# Shaping a minibinder for steroid delta-isomerase

An aspartate set among aromatic and aliphatic side chains marks this site on steroid delta-isomerase from Gammaproteobacteria. All structures and outcomes described here are computed predictions, not laboratory measurements.

Target sequence: MTDAAHMKQVVENYIKAISTENLDMIREIYADNGTVEDPVGTPQHEGIDAILKFYGAIKGLGVKLELTGAVRCAGNAAAFPFKAKIGPTTMEVIDVFEFNEAGKVTSMRAYWGAENRY

Starting 64-residue binder: NEEERERRLAPHGRFITLLYVLFKRAKREGDEETIKTVKSLIQSLREFFSEEDVKEIEELILNV

Co-folded model of the target and the binder:
């Protein structure tokens, strides 16, 4: 079981990784067999290679992430609300990470839709 | 038709959708510098995305 302090630190590392376009930090966050579902209801990106391809879109984009509330931890999961900003454009998202016993993210599911962009 | 465009873009994830929203705003406001930047970023996706994915993303974003 991964404790809440670790899960919170991984979320903070994730925020920094995206905001600094650091794909190496993203690689360290995910388990090799992890998945990304973004947004929920679309096909998953399965495995570390597909995950890094997915995150490759951040290069040069200048997106900044900012937590808008507390990271909520329960069981092996952390849910956190944030804004993703690129210039004047904002998207409000909730991500949920699930962790394995080694403390790596095995599942990321992102909740956002048309009404969350402005 | 915009709902359909966004539905087709969504599987590529939030960052591609953000790029689309940025382009729409830039085009509406006549922001030529941002328009050029978005076009360049779409071409840069080839470092990570397949040629087919980039072609689809380009068609969906730039023909708005």

The binder's second helix places Arg14 against that aspartate, the target's Asp38, while its third helix rests around target Ala57. Each variant is built on the current lead, initially the starting design, and compared with it. All mutations are in the binder.

## p.Phe15Val

Can valine replace this helix 2 ring? Predicted binding is sharply reduced. Phenylalanine fills a hydrophobic pocket that includes target Ile18, Tyr55 and Val63. Valine is probably too short, though this variant cannot be placed reliably.

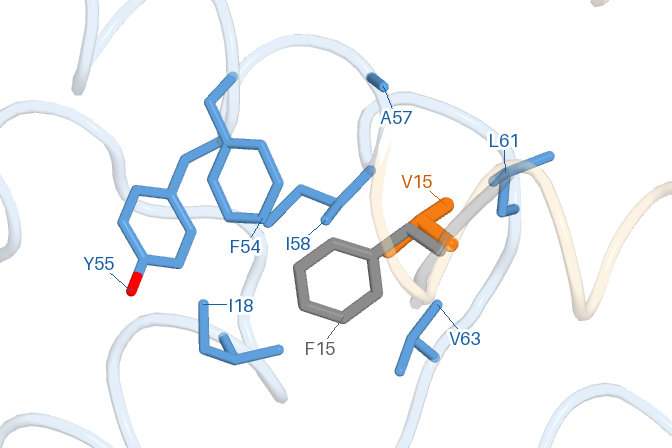
p.Phe15Val, old side chain gray and new orange, with target residues including Ile18, Tyr55 and Val63 in blue. Throughout, dashed lines are the polar contacts of just the one model drawn; a bond that most other predictions lack is treated as absent in the text.

## p.Val21Gly

What if position 21 loses its side chain? The variant comes out far ahead in the prediction and becomes the current lead. Valine presses against target Thr89 and Arg117, which glycine only grazes. Helix 2 may settle better, since binder Arg14 gains a backbone hydrogen bond to target Asp38.

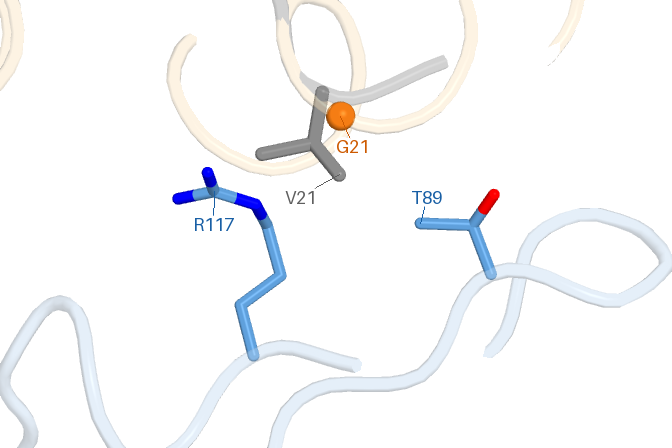
p.Val21Gly beside target Thr89 and Arg117.

## p.Ala10Met + p.Thr17Ser + p.Gly21Val

How does valine fare when it returns with two other mutations? Predicted binding is essentially unchanged, and the current lead stays. Met10 adds contact with target Trp112, and Ser17 hydrogen-bonds to target Arg117. Either or both may offset the valine.

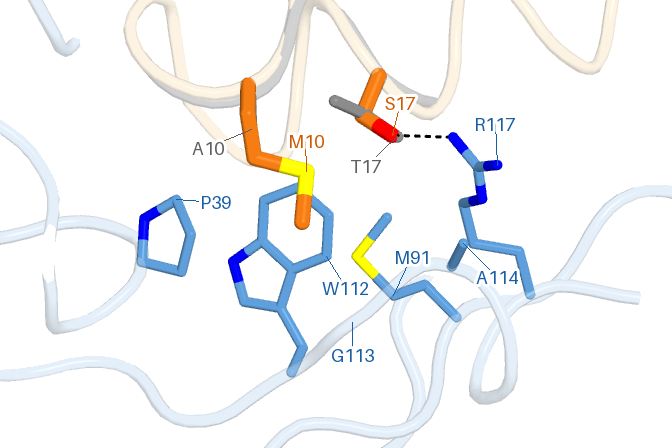
p.Ala10Met + p.Thr17Ser near target Pro39, Trp112 and Arg117.

## p.Thr17Ile

Does isoleucine suit position 17? It falls far behind in the prediction. Both side chains touch target Met91, Trp112 and Arg117, but binder Arg14 loses its backbone hydrogen bond. Replacing a hydroxyl with nonpolar bulk may unseat helix 2.

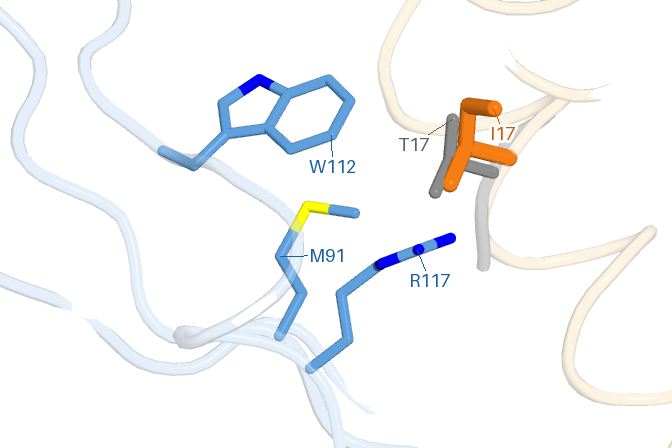
p.Thr17Ile against target Met91, Trp112 and Arg117.

## p.Phe48Ile

Will isoleucine serve at position 48 in helix 3? Predicted binding is reduced. It keeps the ring's contacts with target Lys53 and Gly56 but misses Leu23 and Lys59, suggesting that reach matters.

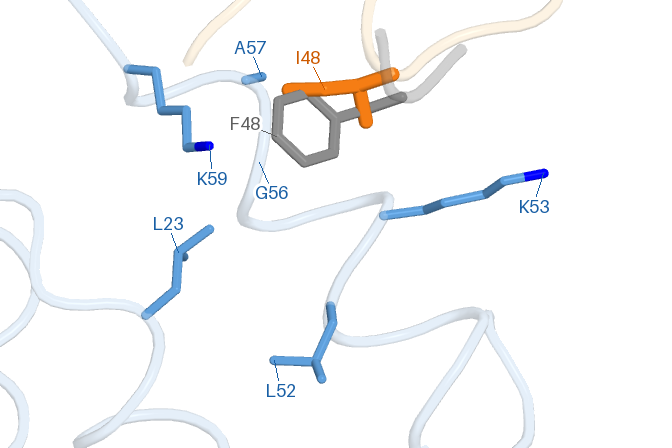
p.Phe48Ile near target Leu23, Lys53, Gly56 and Lys59.

## p.Pro11His + p.Leu22Tyr

What do two polar rings bring? Predicted binding is improved, and both join the current lead. In helix 1, position 11 shifts from target Thr42 to Pro43. In helix 2, Tyr22 rests on target Ile86, which leucine hardly reaches. Either mutation could be responsible.

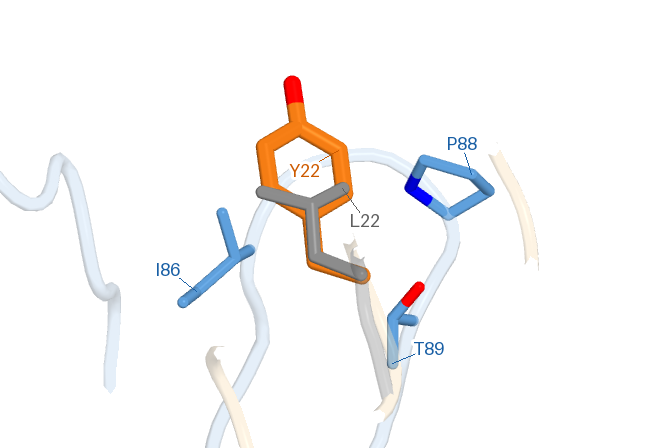
p.Leu22Tyr beside target Ile86, Pro88 and Thr89.

## p.Leu18Tyr + p.Leu45Tyr + p.Phe49Leu

Can rings and leucines be redistributed? This combination lands far behind in the prediction. Tyr18 trades target Lys85, Thr89 and Thr90 for Val63 and Met91. Tyr45 still meets target Ala57, while Leu49 loses it. Crowding at position 18 is one possible cause.

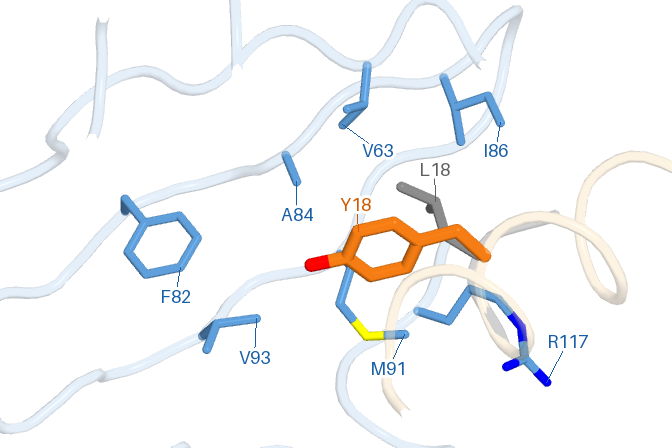
p.Leu18Tyr among target Val63, Ala84, Ile86 and Met91.

## p.Phe15Tyr + p.Thr17Tyr + p.Arg25Tyr

How does helix 2 take three more tyrosines? Predicted binding is greatly reduced. Tyr15 brings a hydroxyl into the hydrophobic pocket and loses target Phe54, Tyr17 extends to target Ala114, and Tyr25 stays on target Pro88 without arginine's charge. Their effects cannot be separated.

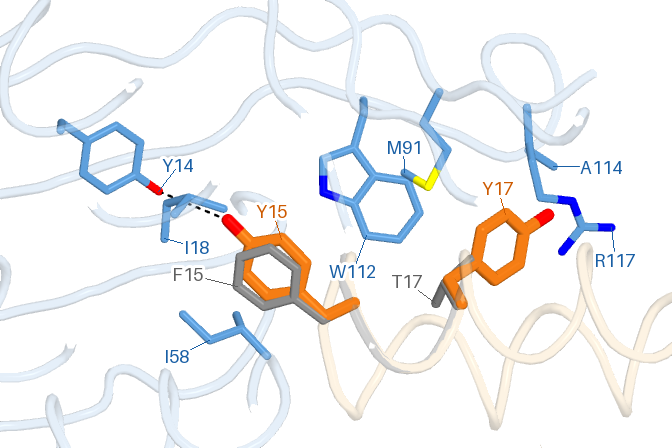
p.Phe15Tyr + p.Thr17Tyr with target Tyr14, Ile18, Trp112 and Arg117.

## p.Leu18Asn + p.Tyr22Met

What about an amide and a flexible chain facing target Ile86? The pair comes out far behind in the prediction, with no dependable bound arrangement. Leu18 covers target Ala84, Ile86 and their neighbours, a surface that polar asparagine may suit poorly. Losing the Tyr22 ring could also contribute.

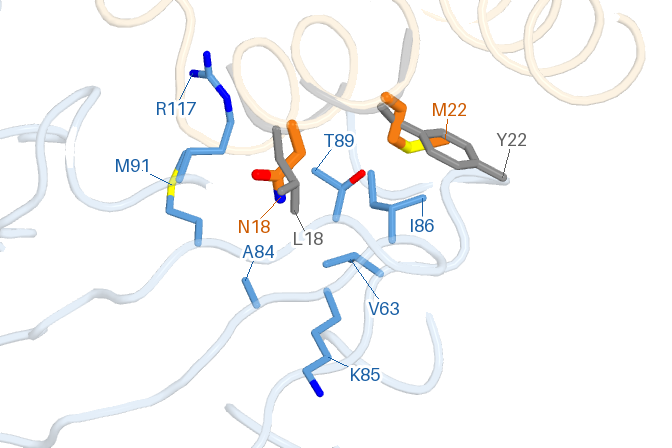
p.Leu18Asn + p.Tyr22Met laid onto the current lead's pose, near target Ala84, Ile86 and Thr89.

## p.His12Gly

Is this helix 1 histidine dispensable? Predicted binding is reduced without it. Both residues merely brush target Phe54, so contacts offer no explanation. Glycine may loosen the helix.

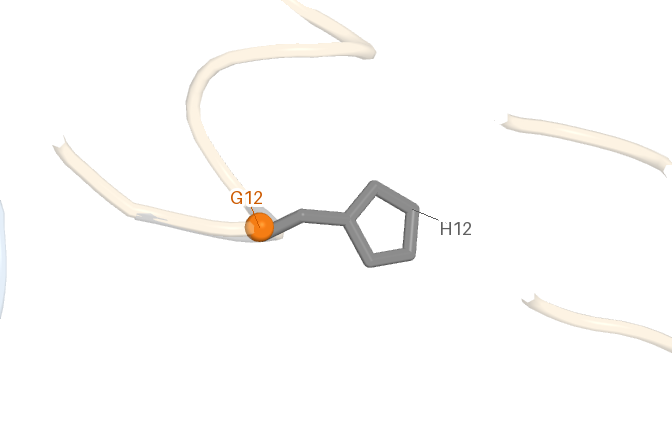
p.His12Gly, with no target residue near enough to draw.

## p.Ala10Thr

Does threonine fit at position 10? It comes out behind in the prediction. Like alanine, it touches target Pro39 and Trp112, but binder Glu6 loses target Ala114. A beta-branched residue may sit less comfortably in helix 1.

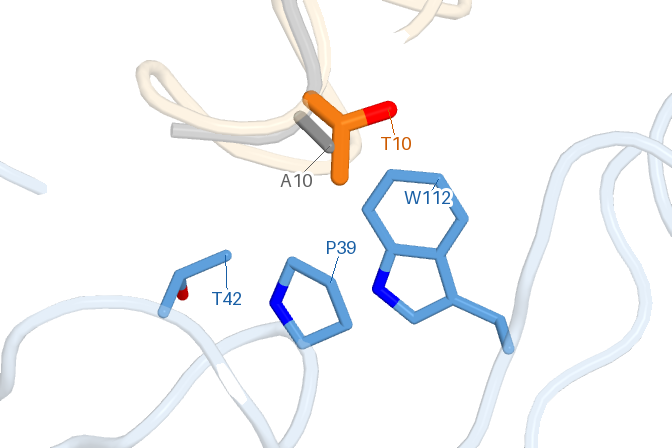
p.Ala10Thr beside target Pro39, Thr42 and Trp112.

## p.Arg25Ala

What follows from trimming Arg25 in helix 2? Predicted binding is strongly reduced. Alanine still touches target Pro88, so that contact does not explain the drop. Binder Phe15 and Leu18 lose some packing, hinting at a wider shift.

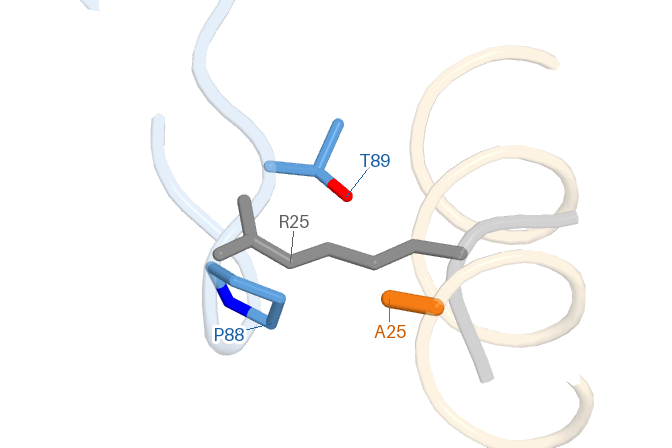
p.Arg25Ala next to target Pro88 and Thr89.

## p.Gly21Thr

Would a polar side chain suit position 21? Threonine ends up behind in the prediction. Unlike glycine, it lies against target Thr89 and hydrogen-bonds to Arg117. As with valine, its bulk may cost more than the contacts return.

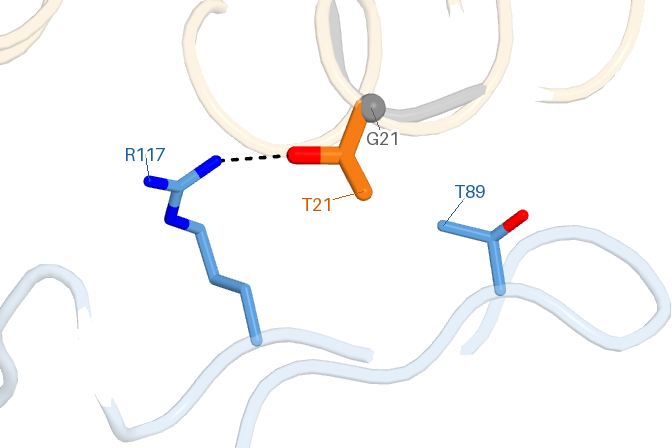
p.Gly21Thr with target Thr89 and Arg117.

## p.Arg14Lys + p.Thr17Ser + p.Val64Ile

Do three conservative mutations matter? Together they come out ahead in the prediction and enter the current lead. Lys14 keeps arginine's salt bridges to target Asp38 and Asp95, adding a backbone hydrogen bond to Asp38 and contact with Phe82 and Val93. Binder Ser17 gives up target Met91 but hydrogen-bonds to Arg117. Position 64 has no lasting target contact either way. No single mutation can take the credit.

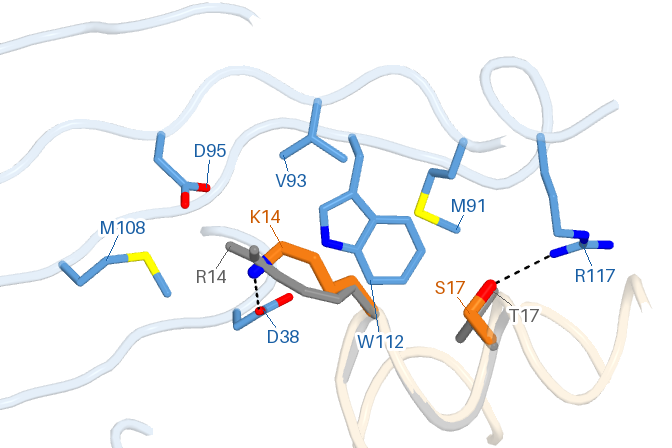
p.Arg14Lys + p.Thr17Ser among target Asp38, Asp95, Trp112 and Arg117.

## p.Gly13Val

Can the loop before helix 2 accept valine? Predicted binding is heavily reduced, and the binder's placement becomes uncertain. Glycine only skims target Asp38, Phe54 and Trp112, so it probably provides clearance or a turn that valine cannot adopt.

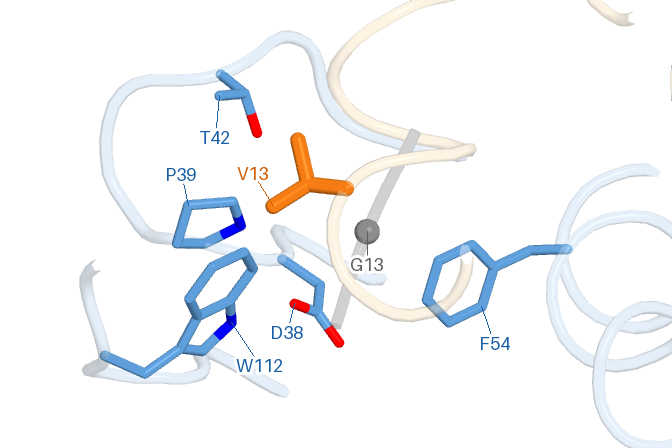
p.Gly13Val laid onto the current lead's pose, near target Asp38, Phe54 and Trp112.

## p.Lys14Ser

Does position 14 need its charge? Predicted binding is about the same with serine, and the current lead keeps lysine. Serine loses the salt bridges but hydrogen-bonds to target Asp38 through both side chain and backbone. The cost of burying a charge may cancel much of the bridges' benefit.

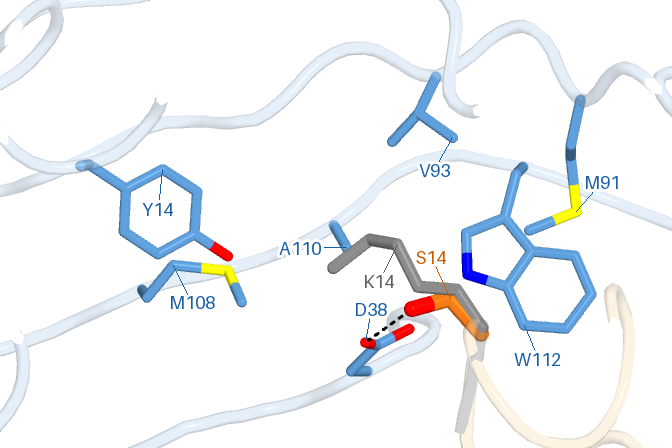
p.Lys14Ser near target Tyr14, Asp38 and Trp112.

## p.Phe49Trp

What does a larger ring do in the loop after helix 3? The prediction stays roughly level, so Phe49 remains. Tryptophan retains target Ala57 and adds Phe54 and a hydrogen bond to the Lys53 backbone. Binder Lys14 loses its salt bridge to target Asp95, perhaps offsetting this.

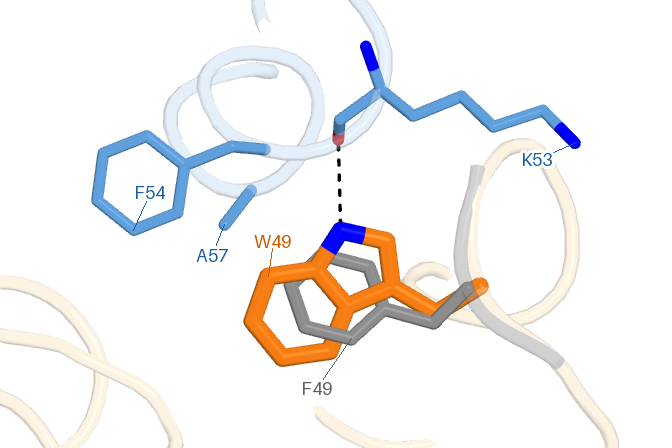
p.Phe49Trp beside target Lys53, Phe54 and Ala57.

## p.Glu6Trp + p.Ser17Phe

How do aromatics fare around target Arg117? This variant comes out behind in the prediction. Trp6 loses glutamate's salt bridge to that arginine. Phe17 replaces serine's hydrogen bond with a backbone one and spreads onto target Met91 and Ala114. The added packing apparently fails to compensate.

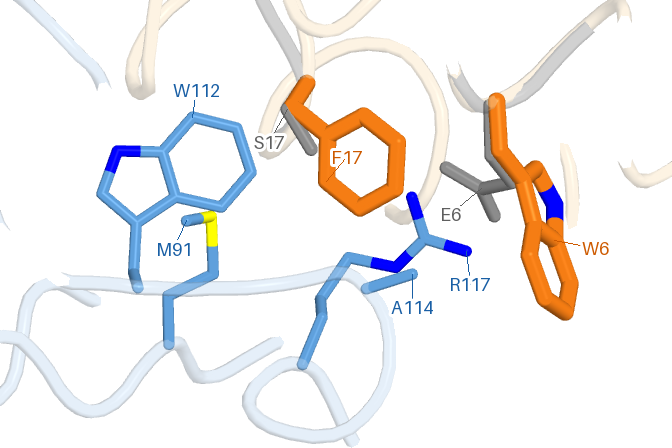
p.Glu6Trp + p.Ser17Phe near target Met91, Trp112, Ala114 and Arg117.

## What the target wants

The best design carries p.Pro11His + p.Arg14Lys + p.Thr17Ser + p.Val21Gly + p.Leu22Tyr + p.Val64Ile. It comes out far ahead of the start in the prediction, with a confidently modelled interface.

Its sequence: NEEERERRLAHHGKFISLLYGYFKRAKREGDEETIKTVKSLIQSLREFFSEEDVKEIEELILNI

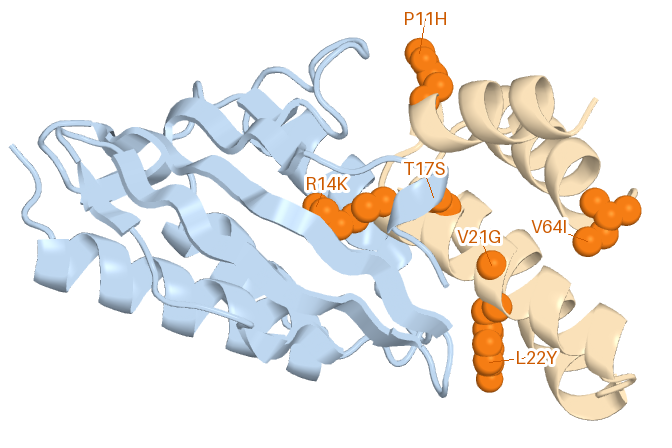
The final complex, target pale blue and binder pale orange, with side chains that differ from the start as orange spheres.

The predictions favor a binder whose second helix carries the interface, with Phe15 in the hydrophobic pocket, Leu18 and Tyr22 around target Ile86, and Arg25 by target Pro88. Position 14 suits a polar partner for target Asp38, with lysine and serine doing about equally well. On helix 3, the long reach of Phe48 is preferred.

They also favor small residues where the chains approach closely: glycine at binder positions 13 and 21, and serine or threonine at 17. Avoid bulk at these positions, shorter side chains at 15, 25 and 48, and threonine at 10 or glycine at 12 in helix 1. Extra contacts alone do not ensure better predicted binding.